# Reading an Interface Around Two Tryptophans

The most distinctive feature of this site is a tryptophan, Trp in the target's own helix, with a second tryptophan close by. Around them lie charged residues and a glycine-containing loop. The target is an AMP-binding enzyme from Gammaproteobacteria, possibly one domain of it; the binder is a small helical protein of 69 residues.

Structures and outcomes here are computed: a model's interface score stands in for binding, and nothing was measured.

Target sequence: MIKSGGEWVSSLALEDLIGQHPDVAAVAVVARPDPDWGECPHALVVARPDDDQLDAEAIRSHLQQYVDAGRISSWWVPREIELVDDIPRTSVGKIDKKAIRHRLAQS

Starting binder sequence: SLYRAARRVLEAFQRHPNDPRVSGLSDADLYRSMYGMLRDRAPGASERDLARAARAVLRSYLIFRALNQ

Predicted complex (target, then binder):
């Protein structure tokens, strides 16, 4: 769970919504600290191998449809969407959100 | 204190006039967000006091927005 702008954002539900985009192969969502909003969602997204057009704006536009329909609040739209080649995984193959948060805290 | 929390919440919204996550919020959505942020910053405040503070923050913000647009 992520608390942004006084509202709860489910990282798992947000990952599912982003993952519904046909050009998304994988996604991970973590919280980042924000001095004004508490936390904000940060998304790492892997495009499908045969796609070279997916960008952050396409993902925001995909999510905006849910915002416009009243299904999620605008606080669910990640402050940053990072297109990456691969998402860190643990030795057992699960997405390693601890590694993601550690790397983001260093930048 | 609730007064200090209200000032901080108002200032947060005032610093981000062009943030699309904020600019697209209805008045009802703004109220809900402000109420939640006040509750987080003043966890001992009653729901009545939180509601009054959130309405005051919303009114102040709407005036600010009108004057700066």
């Amino acid at each position: 769970m992520i608390k942004s702008g006084g509202e709860w954002v489910s990282s798992l539900a947000l990952e599912d919504l982003i993952g519904q985009h046909p050009d998304v192969a994988a996604v991970a969502v973590v919280a980042r600290p924000d001095p004004d909003w508490g936390e904000c969602p940060h998304a790492l997204v892997v495009a499908r191998p045969d796609d070279d057009q997916l960008d952050a704006e396409a993902i925001r536009s995909h999510l905006q449809q849910y915002v416009d329909a009243g299904r999620i609040s605008s606080w669910w739209v990640p402050r940053e969407i990072e297109l990456v080649d691969d998402i860190p995984r643990t030795s057992v193959g699960k997405i390693d959100k601890k590694a993601i948060r550690h790397r983001l805290a260093q930048s | 204190s609730l007064y200090r929390a209200a000032r901080r919440v108002l200032e947060a919204f005032q610093r981000h006039p062009n943030d699309p996550r904020v600019s697209g919020l209805s008045d009802a959505d703004l109220y809900r967000s402000m109420y939640g942020m006040l509750r987080d910053r003043a966890p001992g405040a009653s729901e009545r006091d939180l509601a009054r503070a959130a309405r005051a923050v919303l009114r102040s913000y709407l005036i600010f927005r009108a004057l700066n647009q």

The two tryptophans are the target's Trp37 and Trp75. In the starting model, the binder's Phe13 and Val22 lie against both, Leu25 covers Trp75, and Met37 rests on Trp37 and Gly5. Ala12 and His16 sit by Trp37 and Asp36. Charge pairs surround this core: binder Arg15 with target Asp36, Arg32 with Glu7, and Asp40 with Lys3. Ser33 hydrogen-bonds to Trp75 and to the backbone of Gly5, while the backbone of Arg21 hydrogen-bonds to Ser74.

Each trial below mutates the working design, meaning the best one so far. Try to guess each answer before reading it.

## Asp29Tyr

What happens when Asp29, on the binder's helix 3, becomes tyrosine?

Prediction: the mutation is predicted to be deleterious, so the starting design stays the working design. Asp29 makes only marginal contact with target Glu7, whereas Tyr29 lies against Ser73. Arg21 gains hydrogen bonds to Ser4 and to the backbones of Trp75 and Val77, but His16 loses its packing on Asp36. The bulky ring may disturb contacts elsewhere, an inference that the new hydrogen bonds do not support.

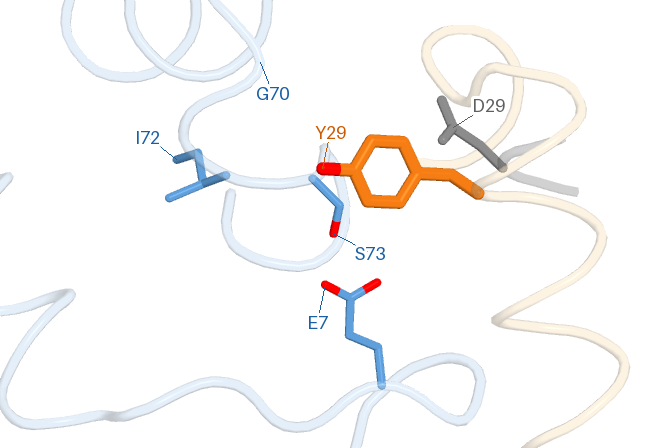
Asp29Tyr, with the old side chain gray, the new one orange, and target residues Glu7, Gly70, Ile72 and Ser73 blue. Dashes in these pictures mark polar contacts in a single prediction; the text goes by what most predictions agree on, which may be fewer bonds.

## Arg15Leu, Val22Ile and Ser33Asn

How does the working design respond to three simultaneous mutations, at Arg15 on helix 1, Val22 on helix 2 and Ser33 on helix 3?

Prediction: together they are expected to reduce affinity, and none is kept. Leu15 cannot form the salt bridge that Arg15 makes with target Asp36. Asn33 keeps the hydrogen bond to the Gly5 backbone but loses the one to Trp75. Ile22 still touches both tryptophans, though Phe13 no longer packs on Trp75. Losing a charge pair is a plausible cause, but the trial cannot divide the blame.

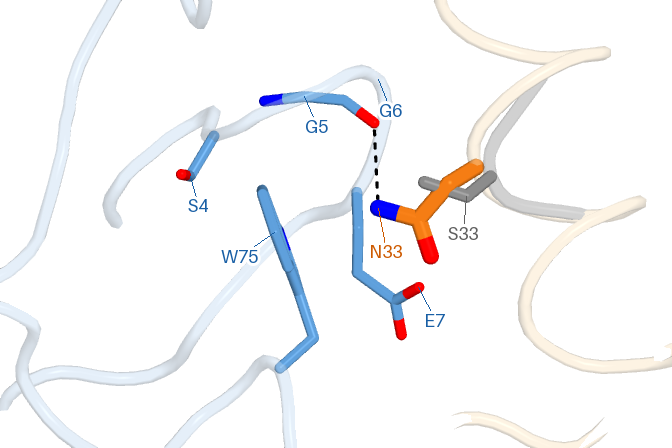
Ser33Asn, shown with target residues Ser4, Gly5, Gly6, Glu7 and Trp75.

## His16Lys, Arg32Lys and Met37Trp

What if His16 on helix 1 becomes lysine while, on helix 3, Arg32 becomes lysine and Met37 becomes tryptophan?

Prediction: strongly deleterious, and the working design is unchanged. Before the mutations, His16 hydrogen-bonds to target Asp36, Arg32 pairs with Glu7, and Met37 covers Gly5 and Trp37. Afterward the model does not place the binder reliably, so the new contacts cannot be read. The much larger side chain at 37 may not fit, but this is only an inference, and the three effects are not separated.

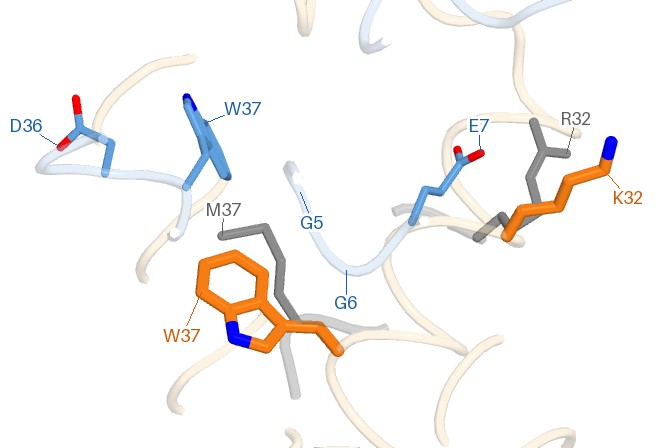
Met37Trp and Arg32Lys, shown with target residues Gly5, Gly6, Glu7, Asp36 and Trp37.

## Pro17Met, Gly36Arg and Glu47Asp

Does it help to mutate Pro17 in a loop, Gly36 on helix 3 and Glu47 on helix 4?

Prediction: the combination is predicted to be neutral, and the working design stays as it was. Positions 17 and 47 have no lasting contact with the target before or after. Gly36 only grazes target Gly6, while Arg36 packs there and forms a salt bridge with Glu7. Arg21 also gains hydrogen bonds to Ser4 and the Val77 backbone. Added contacts need not mean a better prediction, and these contacts do not show why the gain is missing.

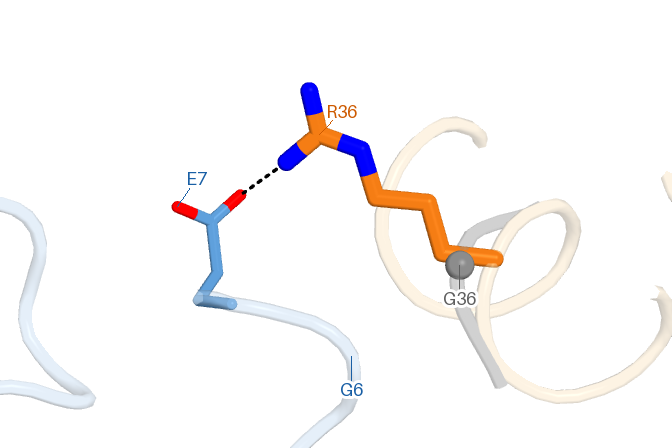
Gly36Arg, shown with target residues Gly6 and Glu7.

## Arg4Glu

What does reversing the charge of Arg4, on helix 1, do?

Prediction: little changes; the mutation is predicted to be neutral and is not carried forward. Neither Arg4 nor Glu4 has a steady contact with the target. A likely reading is that this position lies too far from the interface for its charge to matter much.

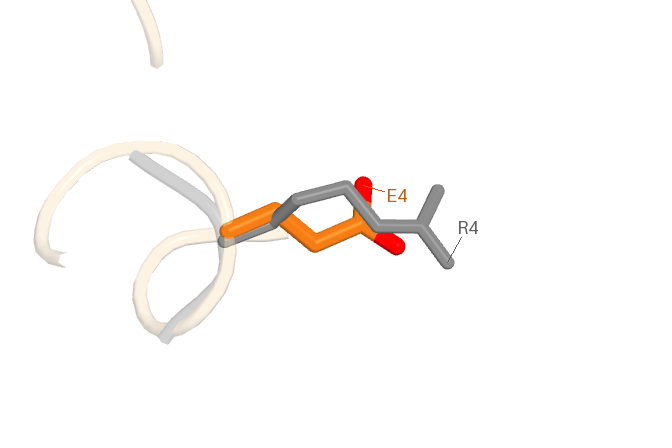
Arg4Glu, with no target residue close enough to be drawn.

## Leu25Val

Leu25 sits in a binder loop. What if it is shortened to valine?

Prediction: affinity is expected to fall, so Leu25 remains. Leu25 packs on target Trp75; Val25 only brushes Ser74, and Ser33 also loses its packing on Trp75. Valine's shorter side chain probably covers less of the tryptophan.

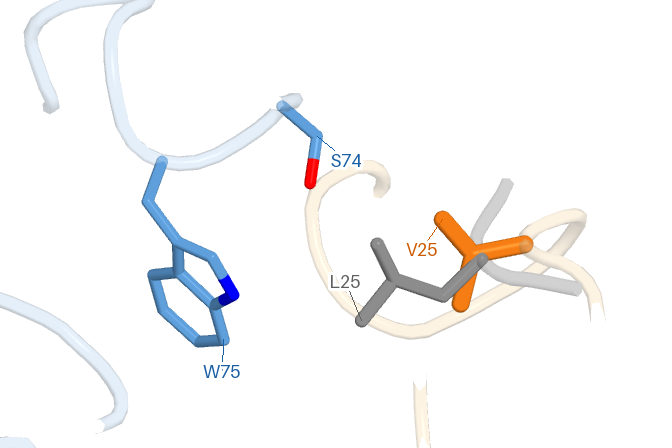
Leu25Val, shown with target residues Ser74 and Trp75.

## Pro17Arg, Met37Leu and Ser60Gly

What follows from mutating Pro17 in a loop, Met37 on helix 3 and Ser60 on helix 4 together?

Prediction: the set is predicted to be beneficial, and all three mutations enter the working design. Only position 37 touches the target: Met37 packs on Gly5 and Trp37, and Leu37 keeps both while adding Gly6. A compact nonpolar side chain plausibly suits this patch. Still, the trial does not isolate Met37Leu, and the other two could contribute without touching the target.

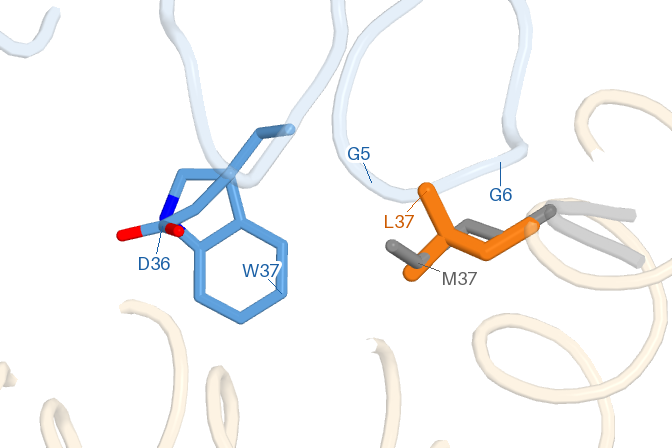
Met37Leu, shown with target residues Gly5, Gly6, Asp36 and Trp37.

## Gly36Leu

Can leucine at position 36, on helix 3, improve the new working design?

Prediction: no, this mutation is predicted to be deleterious, and Gly36 stays. Leu36 packs on target Gly6, which Gly36 scarcely meets, and Arg21 gains packing on Val77. In exchange, Ser33 loses a hydrogen bond to Glu7 and Asp40 loses packing on Lys3. The added nonpolar bulk may come at the expense of nearby polar contacts.

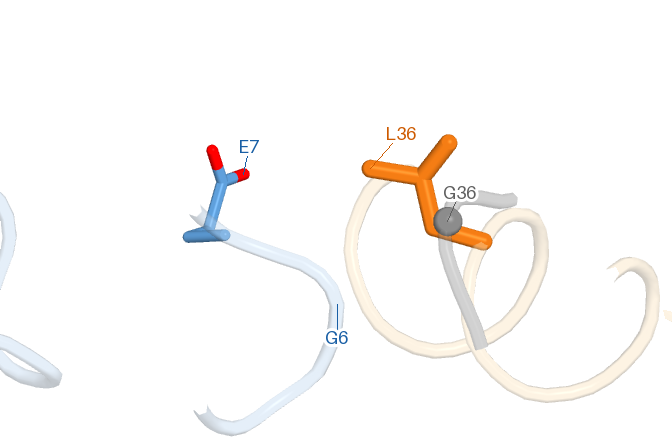
Gly36Leu, shown with target residues Gly6 and Glu7.

## Glu47Asp

Tested alone, does shortening the acidic Glu47 on helix 4 matter?

Prediction: it is predicted to be neutral, leaving the working design untouched. Neither side chain has a steady target contact, and the negative charge is kept, so a small effect is unsurprising.

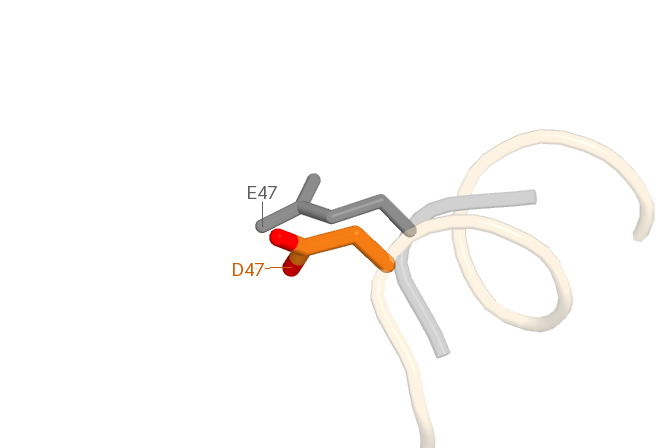
Glu47Asp, with no target residue close enough to be drawn.

## Phe13Ala, Val22Ile and Ser33Phe

What if Phe13 on helix 1 shrinks to alanine, Val22 on helix 2 becomes isoleucine and Ser33 on helix 3 becomes phenylalanine?

Prediction: a large reduction in affinity is expected, and none of the mutations is kept. In the working design, Phe13 packs on both target tryptophans, Val22 on Trp37, and Ser33 hydrogen-bonds to Glu7, Trp75 and the Gly5 backbone. The mutant has no trustworthy placement to compare. Alanine removes an aromatic surface and phenylalanine cannot replace serine's side-chain hydrogen bonds; either could contribute.

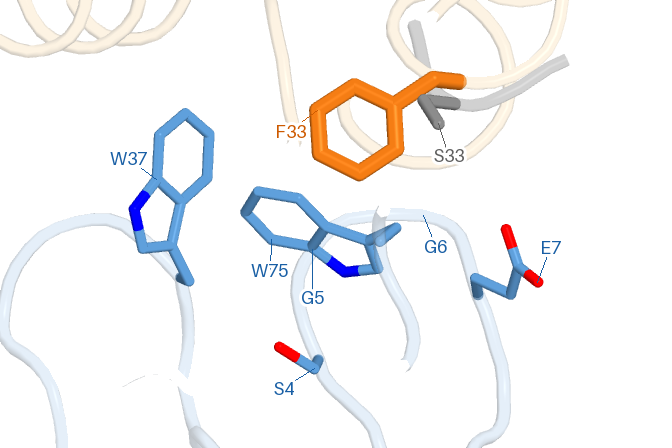
Ser33Phe, shown with target residues Ser4, Gly5, Gly6, Glu7, Trp37 and Trp75.

## Ala12Tyr, Arg21Phe and Ser33Lys

How does the working design tolerate larger or differently charged side chains at Ala12 on helix 1, Arg21 on helix 2 and Ser33 on helix 3?

Prediction: poorly, as the trio is predicted to be strongly deleterious and is dropped. Ala12 normally lies against target Asp36 and Trp37, Arg21 packs on Trp75 and Arg79, and Ser33 supplies its hydrogen bonds. The mutant's position on the target is uncertain, so its contacts explain nothing directly. Crowding by tyrosine is one possible cause among several.

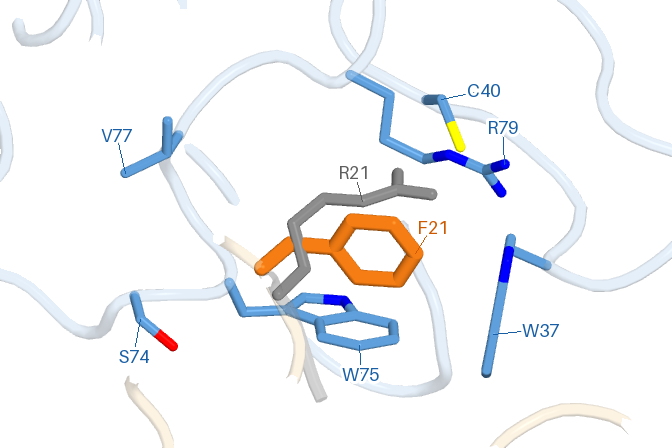
Arg21Phe, shown with target residues Trp37, Cys40, Ser74, Trp75, Val77 and Arg79.

## Gly36Val

Would valine, smaller than leucine, work at position 36 on helix 3?

Prediction: this too is expected to reduce affinity, and Gly36 is retained. Val36 packs on target Gly6, but Arg32 loses packing on Glu7, Ser33 loses its hydrogen bond to Glu7, and Leu37 loses Gly6. Binder Arg39 also comes near Lys3, which has the same charge. As with leucine, the nonpolar gain seems not to repay the losses around it.

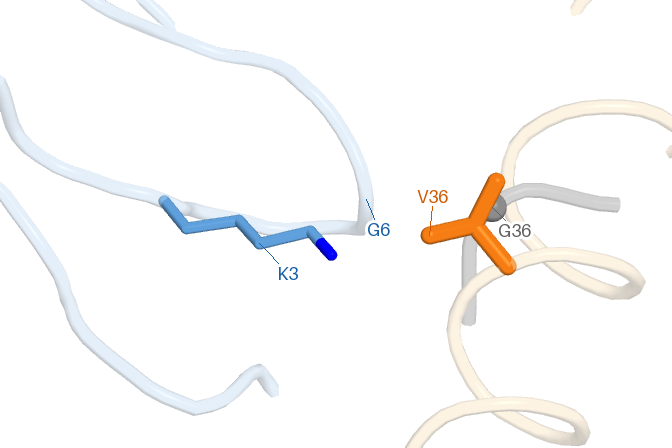
Gly36Val, shown with target residues Lys3 and Gly6.

## Arg59Leu

What does replacing the charged Arg59 on helix 4 with leucine do?

Prediction: the mutation is predicted to be beneficial, and Leu59 joins the working design. Neither side chain steadily touches the target, so the interface contacts do not explain the gain.

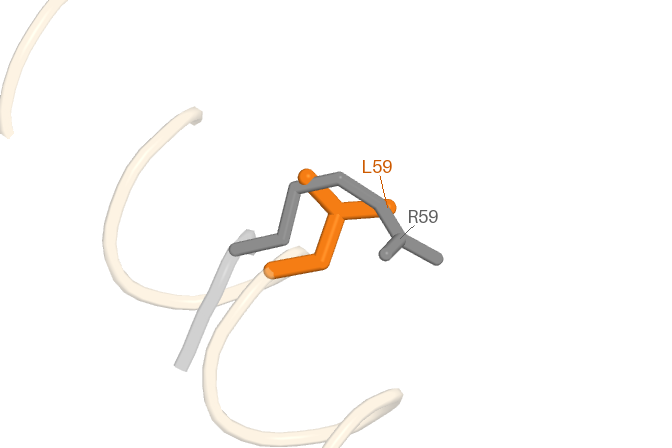
Arg59Leu, with no target residue close enough to be drawn.

## Ser33Ala

What is lost when Ser33, on helix 3, gives up only its hydroxyl group?

Prediction: a great deal; the mutation is predicted to be strongly deleterious, and Ser33 stays. Ala33 still packs on target Trp75, but the hydrogen bonds to Glu7, Trp75 and the Gly5 backbone vanish. Arg32 also loses its packing and salt bridge with Glu7. The missing polar group is the likely starting point, since it is the only thing the mutation removes.

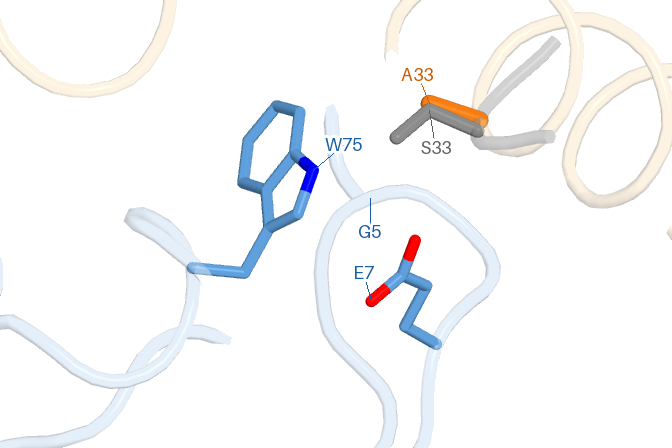
Ser33Ala, shown with target residues Gly5, Glu7 and Trp75.

## Arg41Leu

Does Arg41, on helix 3, need its polar, charged side chain?

Prediction: it appears so, because leucine is expected to reduce affinity and is not adopted. Arg41 hydrogen-bonds to the backbones of target Pro35 and Asp36; Leu41 has no steady contact. Leucine's side chain cannot form hydrogen bonds, which plausibly accounts for the loss.

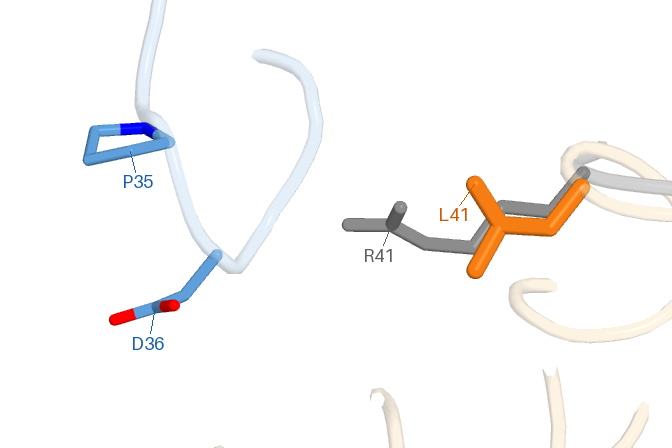
Arg41Leu, shown with target residues Pro35 and Asp36.

## Leu25Met

Valine has already been tried at loop position 25. What about methionine?

Prediction: methionine is predicted to be beneficial and becomes part of the working design. Both Leu25 and Met25 pack on target Trp75. Ser33 loses its hydrogen bond to Glu7 and its packing on Trp75, so the contact changes alone do not explain the improvement. Methionine's longer, flexible side chain may suit the broad aromatic surface.

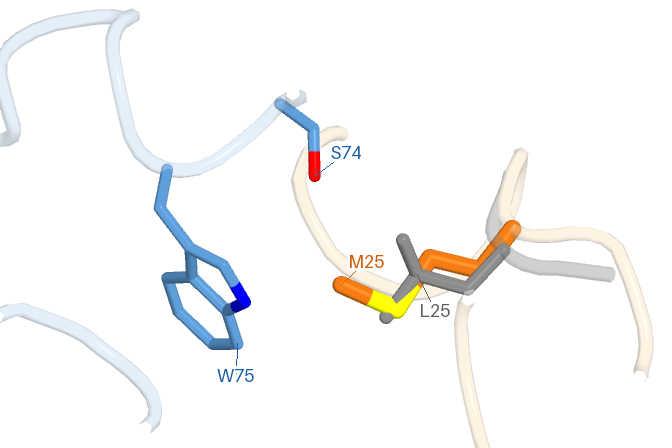
Leu25Met, shown with target residues Ser74 and Trp75.

## Ala12Phe

What if Ala12, on helix 1, becomes phenylalanine with no other mutation?

Prediction: strongly deleterious, so Ala12 remains. Alanine packs on target Asp36 and Trp37, while the phenylalanine version has no dependable placement. The likeliest reason is size: a large ring may not fit where alanine does.

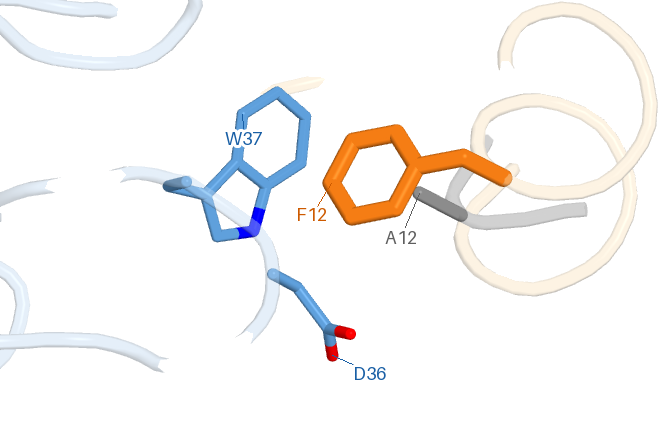
Ala12Phe, shown with target residues Asp36 and Trp37.

## The final design

The last working design is the overall best, and it is predicted to bind far better than the start. It carries Pro17Arg, Leu25Met, Met37Leu, Arg59Leu and Ser60Gly.

Final binder sequence: SLYRAARRVLEAFQRHRNDPRVSGMSDADLYRSMYGLLRDRAPGASERDLARAARAVLLGYLIFRALNQ

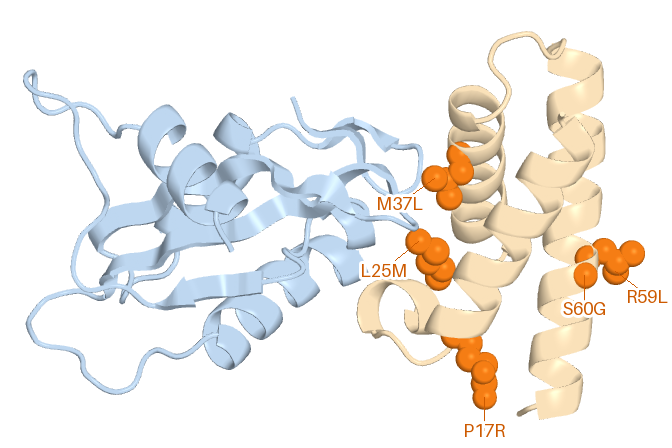
The whole final complex, with the target pale blue, the binder pale orange, and side chains that differ from the start shown as orange spheres.

## What this target wants from a binder

The predictions favor a nonpolar core over the target's Trp37 and Trp75, edged by polar and charged contacts. At binder position 12, alanine is favored and a large aromatic ring is best avoided. Phe13 spans both tryptophans, though its replacement was tried only alongside other mutations. Position 25 favors a nonpolar side chain long enough to cover Trp75: methionine over leucine, and leucine over valine. Leucine looks suitable at 37, with the doubt that it arrived in a group.

Ser33 is the clearest polar requirement, as removing its hydroxyl alone is predicted to be very costly. Arg41 should keep its hydrogen bonds to the target backbone. Charges should oppose the target's: positive at 15 and 32, facing Asp36 and Glu7, and negative at 40, facing Lys3. The first two were mutated only in groups and Asp40 never was, so this advice rests mainly on modelled contacts.

At position 36, glycine is favored over leucine or valine, even though both add contact; arginine there was neutral in a group. Finally, contact counting has limits: Arg59Leu is predicted to help without touching the target at all.